# Nanobody variants against an Aureimonas DUF403 domain-containing protein

Target, a DUF403 domain-containing protein from unclassified Aureimonas: MTKVMEFAAERDLLHRVHTDLAVARTTNDYDGIKEAVDDLEMIVQHTSFPLLRHRAQGLIARAFDPHDS

Starting nanobody, numbered sequentially along the chain: QVQLVESGGGSVQAGGSLRLSCAASGSTISTYTMAWFRQAPGKGREGVAVINGFKFYGDAVKGRFTISQDNAKNTLYLQMNSLKPEDTAMYYCAASRRAILTSRGFEAGRYDYWGQGTQVTVSS

Folding the sequences together gives this model.
């Protein structure tokens, strides 16, 4: 079913962007953080799944917050 | 490491269609951002289409070209319809480990793995 495959593909894509963001944050890669935020904004704009939109928005909101280390 | 091999290029008259294939080995393409690029003689390498959960197209090919992938066959495709002489170029398959969802996906420098290319020639 196309809808189920779309959700899984978009969820996996969001996970990959989240991972890229986490790496950029822990390595103090400011340009990498900006690029990840731009990618998250594209997910927010294009996804038809409210759960994924909300997760992406949350990541954007905290992307430049002080990290644990 | 992923290895990429393009095929399906050839000569066709304007208005015709071709389907390019990019067979991948060494890694599964579902974990990559995949793209098609093209380069006409004397011109820079131009991004054509990108797939990574979403599909994005360059303005010159929107509505005529379709990017797709078959994960079971580990193969990327480019369906090219309504071909024009200005589509004549060497077409390249490219892959990046990064998720790229913006216009940066059309920047060749973002891609680490490349095929050797397949020639497409469109005559009027």
């Amino acid at each position: 079913m196309t809808k189920v495959m779309e959700f899984a593909a978009e969820r996996d894509l969001l996970h990959r962007v989240h991972t890229d963001l986490a790496v950029a944050r822990t390595t103090n890669d400011y340009d990498g953080i900006k690029e990840a935020v731009d990618d998250l904004e594209m997910i927010v704009q294009h996804t038809s799944f409210p759960l994924l939109r909300h997760r992406a928005q949350g990541l954007i909101a905290r992307a430049f917050d002080p990290h644990d280390s | 490491q992923v290895q990429l091999v393009e095929s399906g290029g050839g000569s066709v008259q304007a208005g015709g269609s071709l389907r390019l294939s990019c067979a991948a080995s060494g890694s599964t393409i579902s974990t990559y951002t995949m793209a098609w690029f093209r380069q006409a003689p004397g011109k820079g390498r131009e991004g054509v289409a990108v797939i990574n959960g979403f599909k994005f197209y360059g303005d010159a090919v929107k509505g005529r070209f379709t990017i797709s992938q078959d994960n079971a066959k580990n193969t990327l495709y480019l369906q090219m319809n309504s071909l024009k002489p200005e589509d004549t170029a060497m077409y390249y398959c490219a892959a990046s480990r990064r998720a790229i969802l913006t216009s940066r996906g059309f920047e060749a420098g973002r891609y680490d793995y490349w095929g050797q290319g397949t020639q497409v020639t469109v005559s009027s």

All structures and binding outcomes here were predicted by computation, not measured.

## 1. Ala99Leu/Ile100Val

In the binder's CDR3, Ala99 rested against target Arg16, and Ile100 grazed target Asp39. The predicted effect of the pair was weaker binding than the starting design, which remained the reference. The variant could not be placed reliably on the target, and neither mutation could be blamed individually.

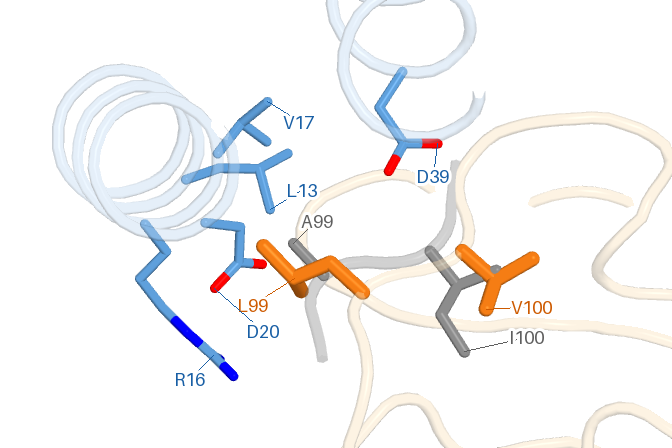
Ala99Leu/Ile100Val near target Arg16 and Asp39, with old side chains gray, new ones orange and target residues blue. Dashes in these pictures mark polar contacts in a single prediction; the text counts only contacts that most of the models share.

## 2. Phe54Met/Phe56Asn

In CDR2, Phe54 lay against target Glu10, Leu13, Ile43, His46 and Thr47, while Phe56 touched Met42. The variant was predicted to bind comparably to the reference and was not kept. Met54 retained only Leu13 and His46, and Asn56 made no lasting contact. Flexible, nonpolar methionine may have partly replaced the ring.

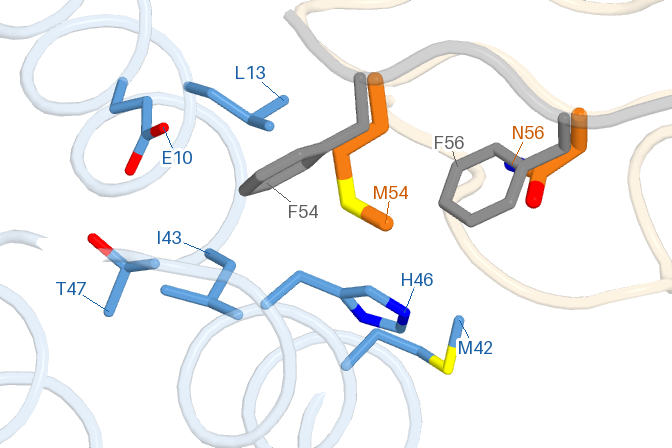
Phe54Met/Phe56Asn with target Leu13, Met42, Ile43 and His46.

## 3. Ser30Ala

Ser30, in CDR1, only brushed target Arg16. The computed binding call was no change, and the reference stood. Ala30 had no persistent contact, suggesting that the serine hydroxyl had contributed little.

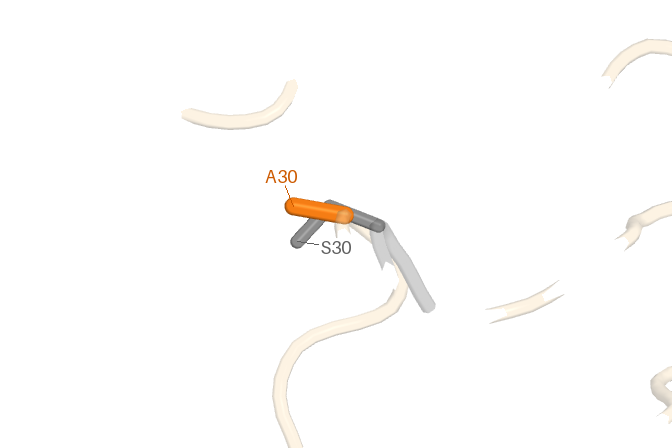
Ser30Ala, with no target residue near enough to draw.

## 4. Thr31Asn

Thr31, in CDR1, formed a backbone hydrogen bond to target Arg16. Against the reference, the mutation kept predicted affinity at baseline and was not adopted. Asn31 merely skimmed Arg16, so that hydrogen bond appeared dispensable.

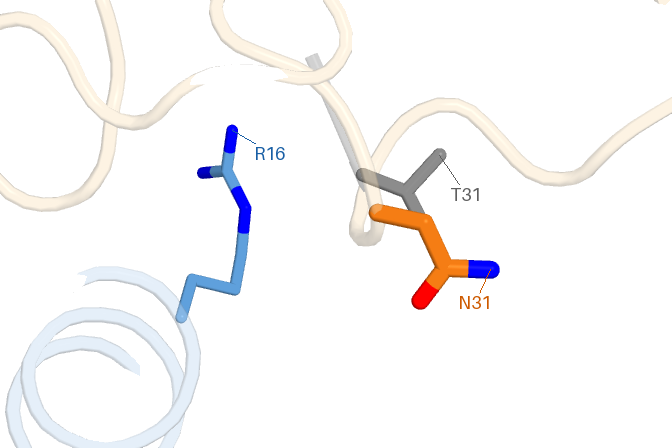
Thr31Asn beside target Arg16.

## 5. Ser30Asp/Ala99Pro

Binder Ser30 and Ala99 both touched target Arg16, the serine only faintly. The modelled outcome was a more stable complex, and this variant became the reference. Asp30 still only brushed Arg16, whereas Pro99 lay against Arg16, Val17 and Asp20. Proline may have covered more of the helix while stiffening CDR3, although this variant alone could not separate the mutations.

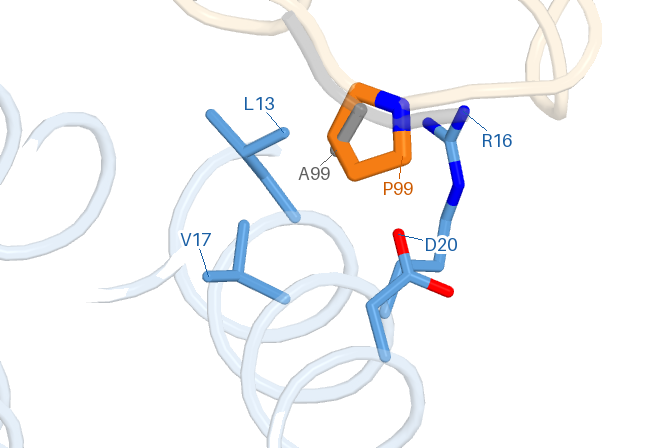
Ala99Pro with target Leu13, Arg16, Val17 and Asp20.

## 6. Phe54Thr/Thr102Val

Binder Phe54 covered the target patch around Leu13, Ile43 and His46, and Thr102 in CDR3 touched target Asp38. The predicted effect was much weaker binding, so the reference stayed. No trustworthy binding pose emerged. Threonine may have been too small for the patch, but valine also removed a hydroxyl near an acidic residue, and either could have mattered.

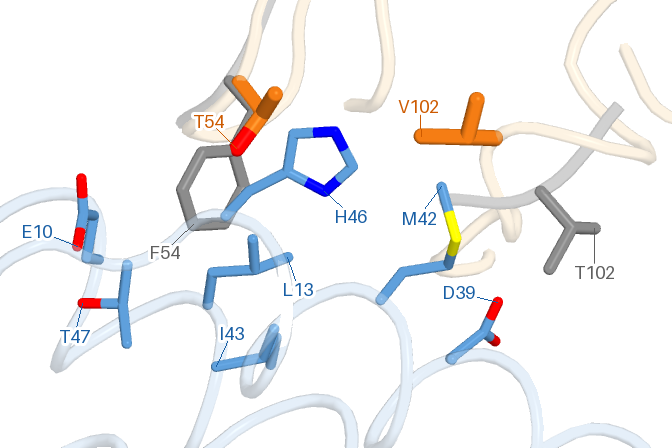
Phe54Thr/Thr102Val laid onto the earlier design's pose, with target Leu13, Asp39, Ile43 and His46.

## 7. Arg98Tyr

Arg98, in CDR3, formed a salt bridge with target Asp20. The tyrosine variant was predicted to be a far weaker binder than the reference and was dropped. Its position on the target was uncertain. A neutral ring cannot supply the ion pair, which probably helped anchor the loop.

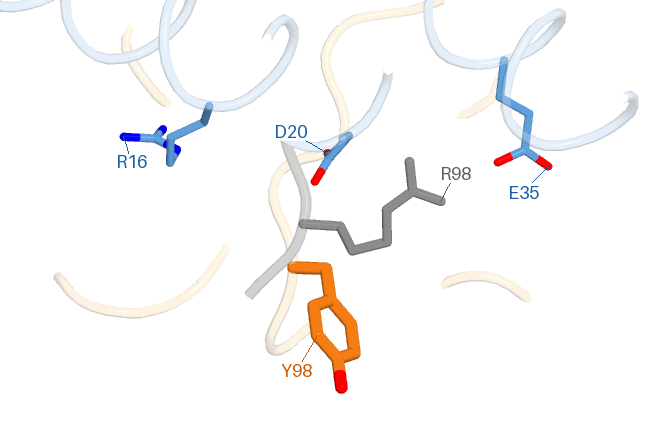
Arg98Tyr with target Arg16, Asp20 and Glu35.

## 8. Phe54Leu

The binder's Phe54 ring spanned the target from Glu10 and Leu13 across to Ile43, His46 and Thr47. The computed call for leucine was a large loss, leaving the reference in place. No reliable pose was found. Hydrophobicity alone seemed insufficient: branched leucine may have lacked the reach of phenylalanine or methionine.

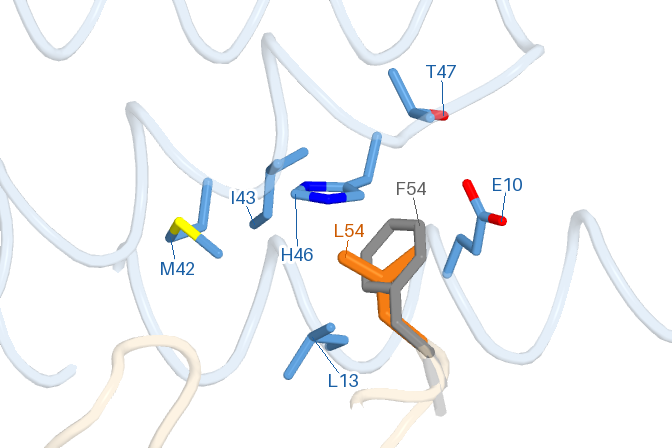
Phe54Leu with target Glu10, Leu13, Ile43, His46 and Thr47.

## 9. Phe54Lys

The target surface under binder Phe54 included acidic Glu10 alongside nonpolar Leu13 and Ile43. Relative to the reference, lysine sharply lowered predicted affinity and was discarded. The model settled on no dependable pose. Lysine has methionine's reach, but burying its charge probably cost more than any attraction to Glu10 could repay.

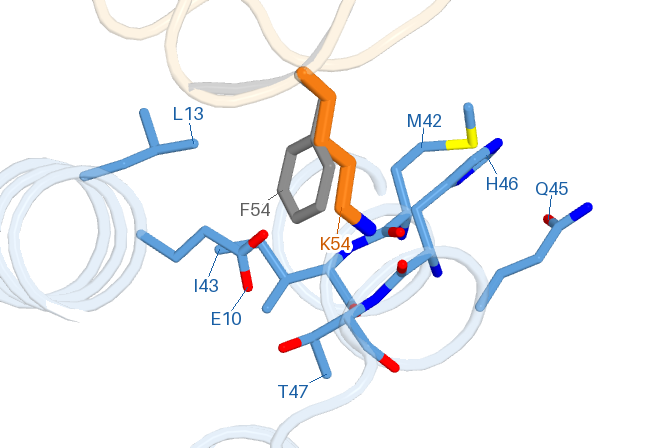
Phe54Lys laid onto the earlier design's pose, with target Glu10, Leu13, Ile43 and His46.

## 10. Asn52Ile/Leu101Asn

Asn52, in CDR2, grazed target Leu13. Leu101, in CDR3, nestled among target Leu13, Asp39, Met42 and Ile43, with a backbone hydrogen bond to Asp39. The modelled outcome was a less stable complex, and the reference was retained.

Ile52 pressed against Leu13, while Asn101 kept the hydrogen bond but none of the packing. Binder Phe54 gained target Met42, and binder Thr102 lost target Asp38. A polar amide in leucine's hydrophobic site was the plausible cause, though it was not tested alone.

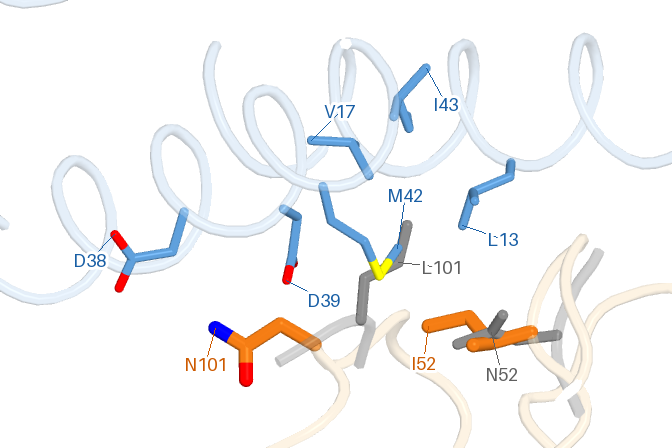
Asn52Ile/Leu101Asn with target Leu13, Asp39, Met42 and Ile43.

## 11. Asn52Leu

Binder Asn52 made only glancing contact with target Leu13. The predicted effect of leucine was neither stronger nor weaker binding, so the reference held. Leu52 leaned on Leu13, and binder Arg104 gained a salt bridge with target Glu35. However, binder Phe54 lost target Ile43 and Thr47, and Phe56 lost His46, so gains and losses may have cancelled. This also pointed toward Leu101Asn as the liability in the previous variant.

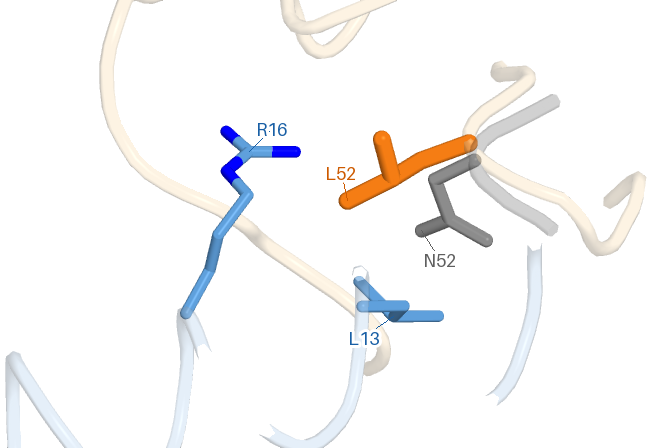
Asn52Leu with target Leu13 and Arg16.

## 12. Phe54Asn

Binder Phe54 sat on target Leu13 and Ile43, bordered by Glu10, His46 and Thr47. The asparagine variant was expected to bind far more weakly than the reference and was set aside. It had no well-defined pose. A short, polar side chain presumably left the nonpolar patch poorly covered.

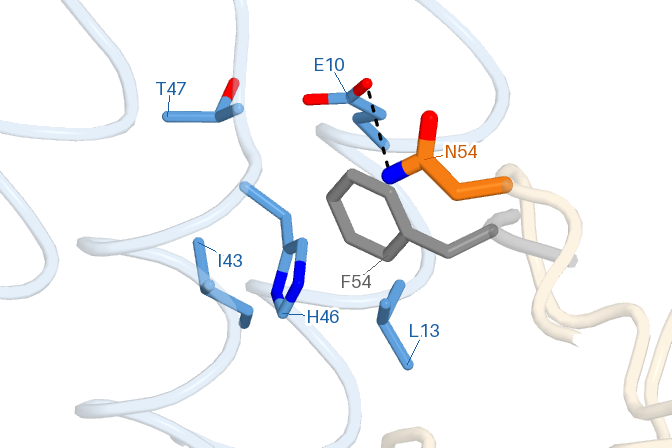
Phe54Asn with target Glu10, Leu13, Ile43, His46 and Thr47.

## 13. Arg98Ile

Binder Arg98 paired its positive charge with target Asp20. The computed call for isoleucine was a large loss, and the reference was unchanged. The binder could not be positioned with confidence. Aromatic and aliphatic replacements had fared alike, suggesting that this acidic site needed arginine's charge and reach.

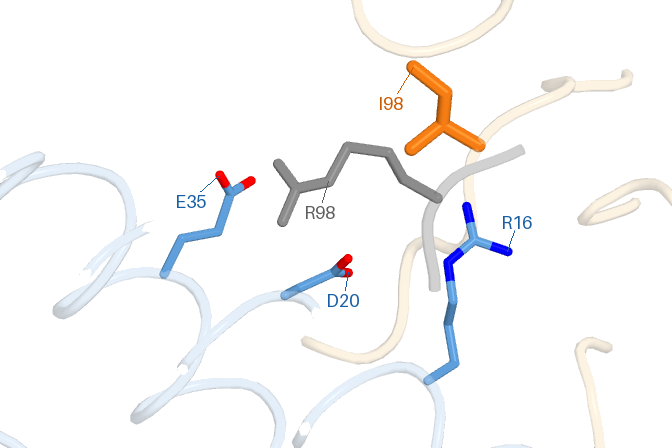
Arg98Ile with target Arg16, Asp20 and Glu35.

## 14. Asn52Asp

Binder Asn52 lay at the edge of target Leu13, hardly touching it. Against the reference, aspartate greatly raised predicted affinity, making this variant the new reference. Asp52 formed a salt bridge with target Arg16, while binder Pro99 gained target Leu13 and lost Asp20. Because aspartate and asparagine are nearly the same shape, the negative charge was the probable cause. It supplied an ion pair that leucine and isoleucine could not.

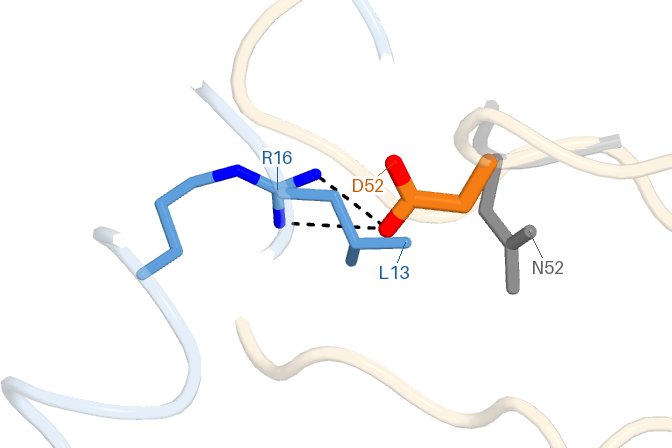
Asn52Asp with target Leu13 and Arg16.

## 15. Gly53Ala

Gly53, in CDR2, lightly touched target Ala9, Glu10 and Leu13. The modelled outcome was a more stable complex, and the mutation was carried into the reference. Ala53 fitted snugly against the same residues. Its methyl group probably filled a small gap along the helix and may also have steadied the loop.

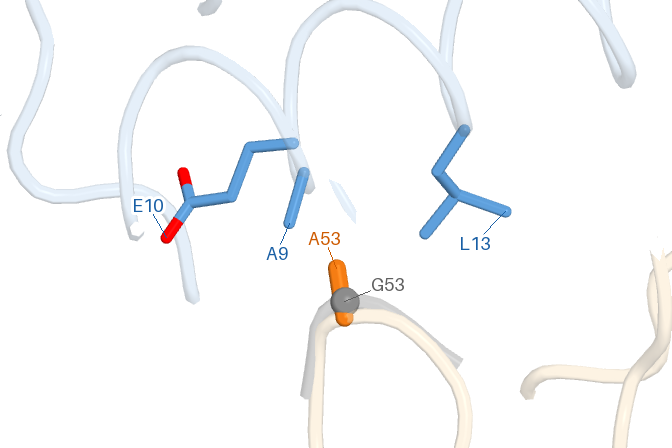
Gly53Ala with target Ala9, Glu10 and Leu13.

## 16. Asp30Ser

Binder Asp30 only skimmed target Arg16. The predicted effect of restoring serine was no change in binding, so the reference kept aspartate. Ser30 made the same faint contact. This suggested that Ala99Pro had supplied the earlier paired gain, although the reversion was tested in a later background.

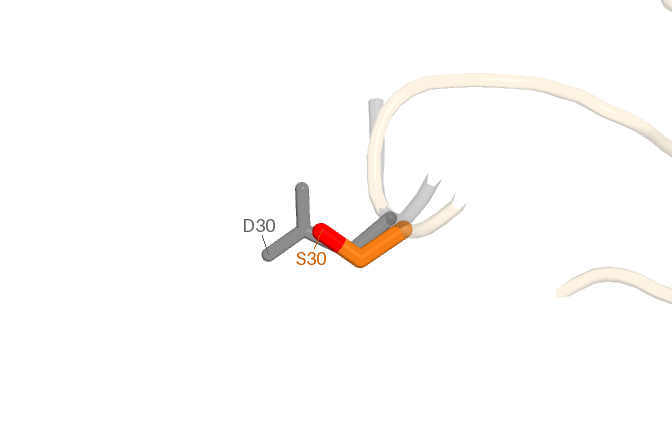
Asp30Ser, with no target residue within drawing range.

## The final design

The best design overall carried Ser30Asp/Asn52Asp/Gly53Ala/Ala99Pro. It was predicted to bind far better than the starting nanobody, with a confidently modelled interface.

Final sequence: QVQLVESGGGSVQAGGSLRLSCAASGSTIDTYTMAWFRQAPGKGREGVAVIDAFKFYGDAVKGRFTISQDNAKNTLYLQMNSLKPEDTAMYYCAASRRPILTSRGFEAGRYDYWGQGTQVTVSS

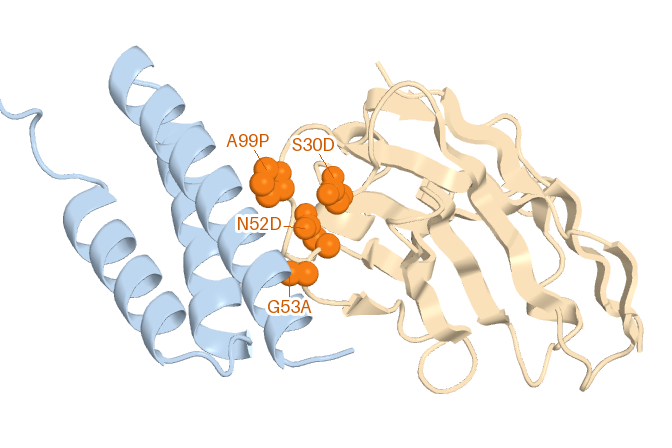
The whole final complex, with the target pale blue, the binder pale orange and side chains that differ from the start as orange spheres.

## What this target wants from a binder

The predictions favored a nonpolar core over target Leu13, Met42 and Ile43, supplied by binder Phe54 and probably Leu101. Phenylalanine was the safest choice at position 54; methionine was tolerated, but was tested only alongside Phe56Asn. Compact side chains extended the packing, with Ala53 against target Ala9, Glu10 and Leu13, and Pro99 against Leu13, Arg16 and Val17.

Around that core, the predictions favored matched charges: binder Asp52 for target Arg16, and binder Arg98 for target Asp20. Binder Arg104 and Arg110 also paired with target Asp38 and Glu35, respectively, but were never varied. Binder positions 30 and 31 tolerated the small substitutions tried.

The modelled results argued against leucine, lysine or asparagine at position 54 and against neutral hydrophobic replacements for Arg98. Leucine at position 52 brought no predicted benefit. Threonine at 54, leucine at 99 and asparagine at 101 also warrant caution, though each was tested only with a second mutation.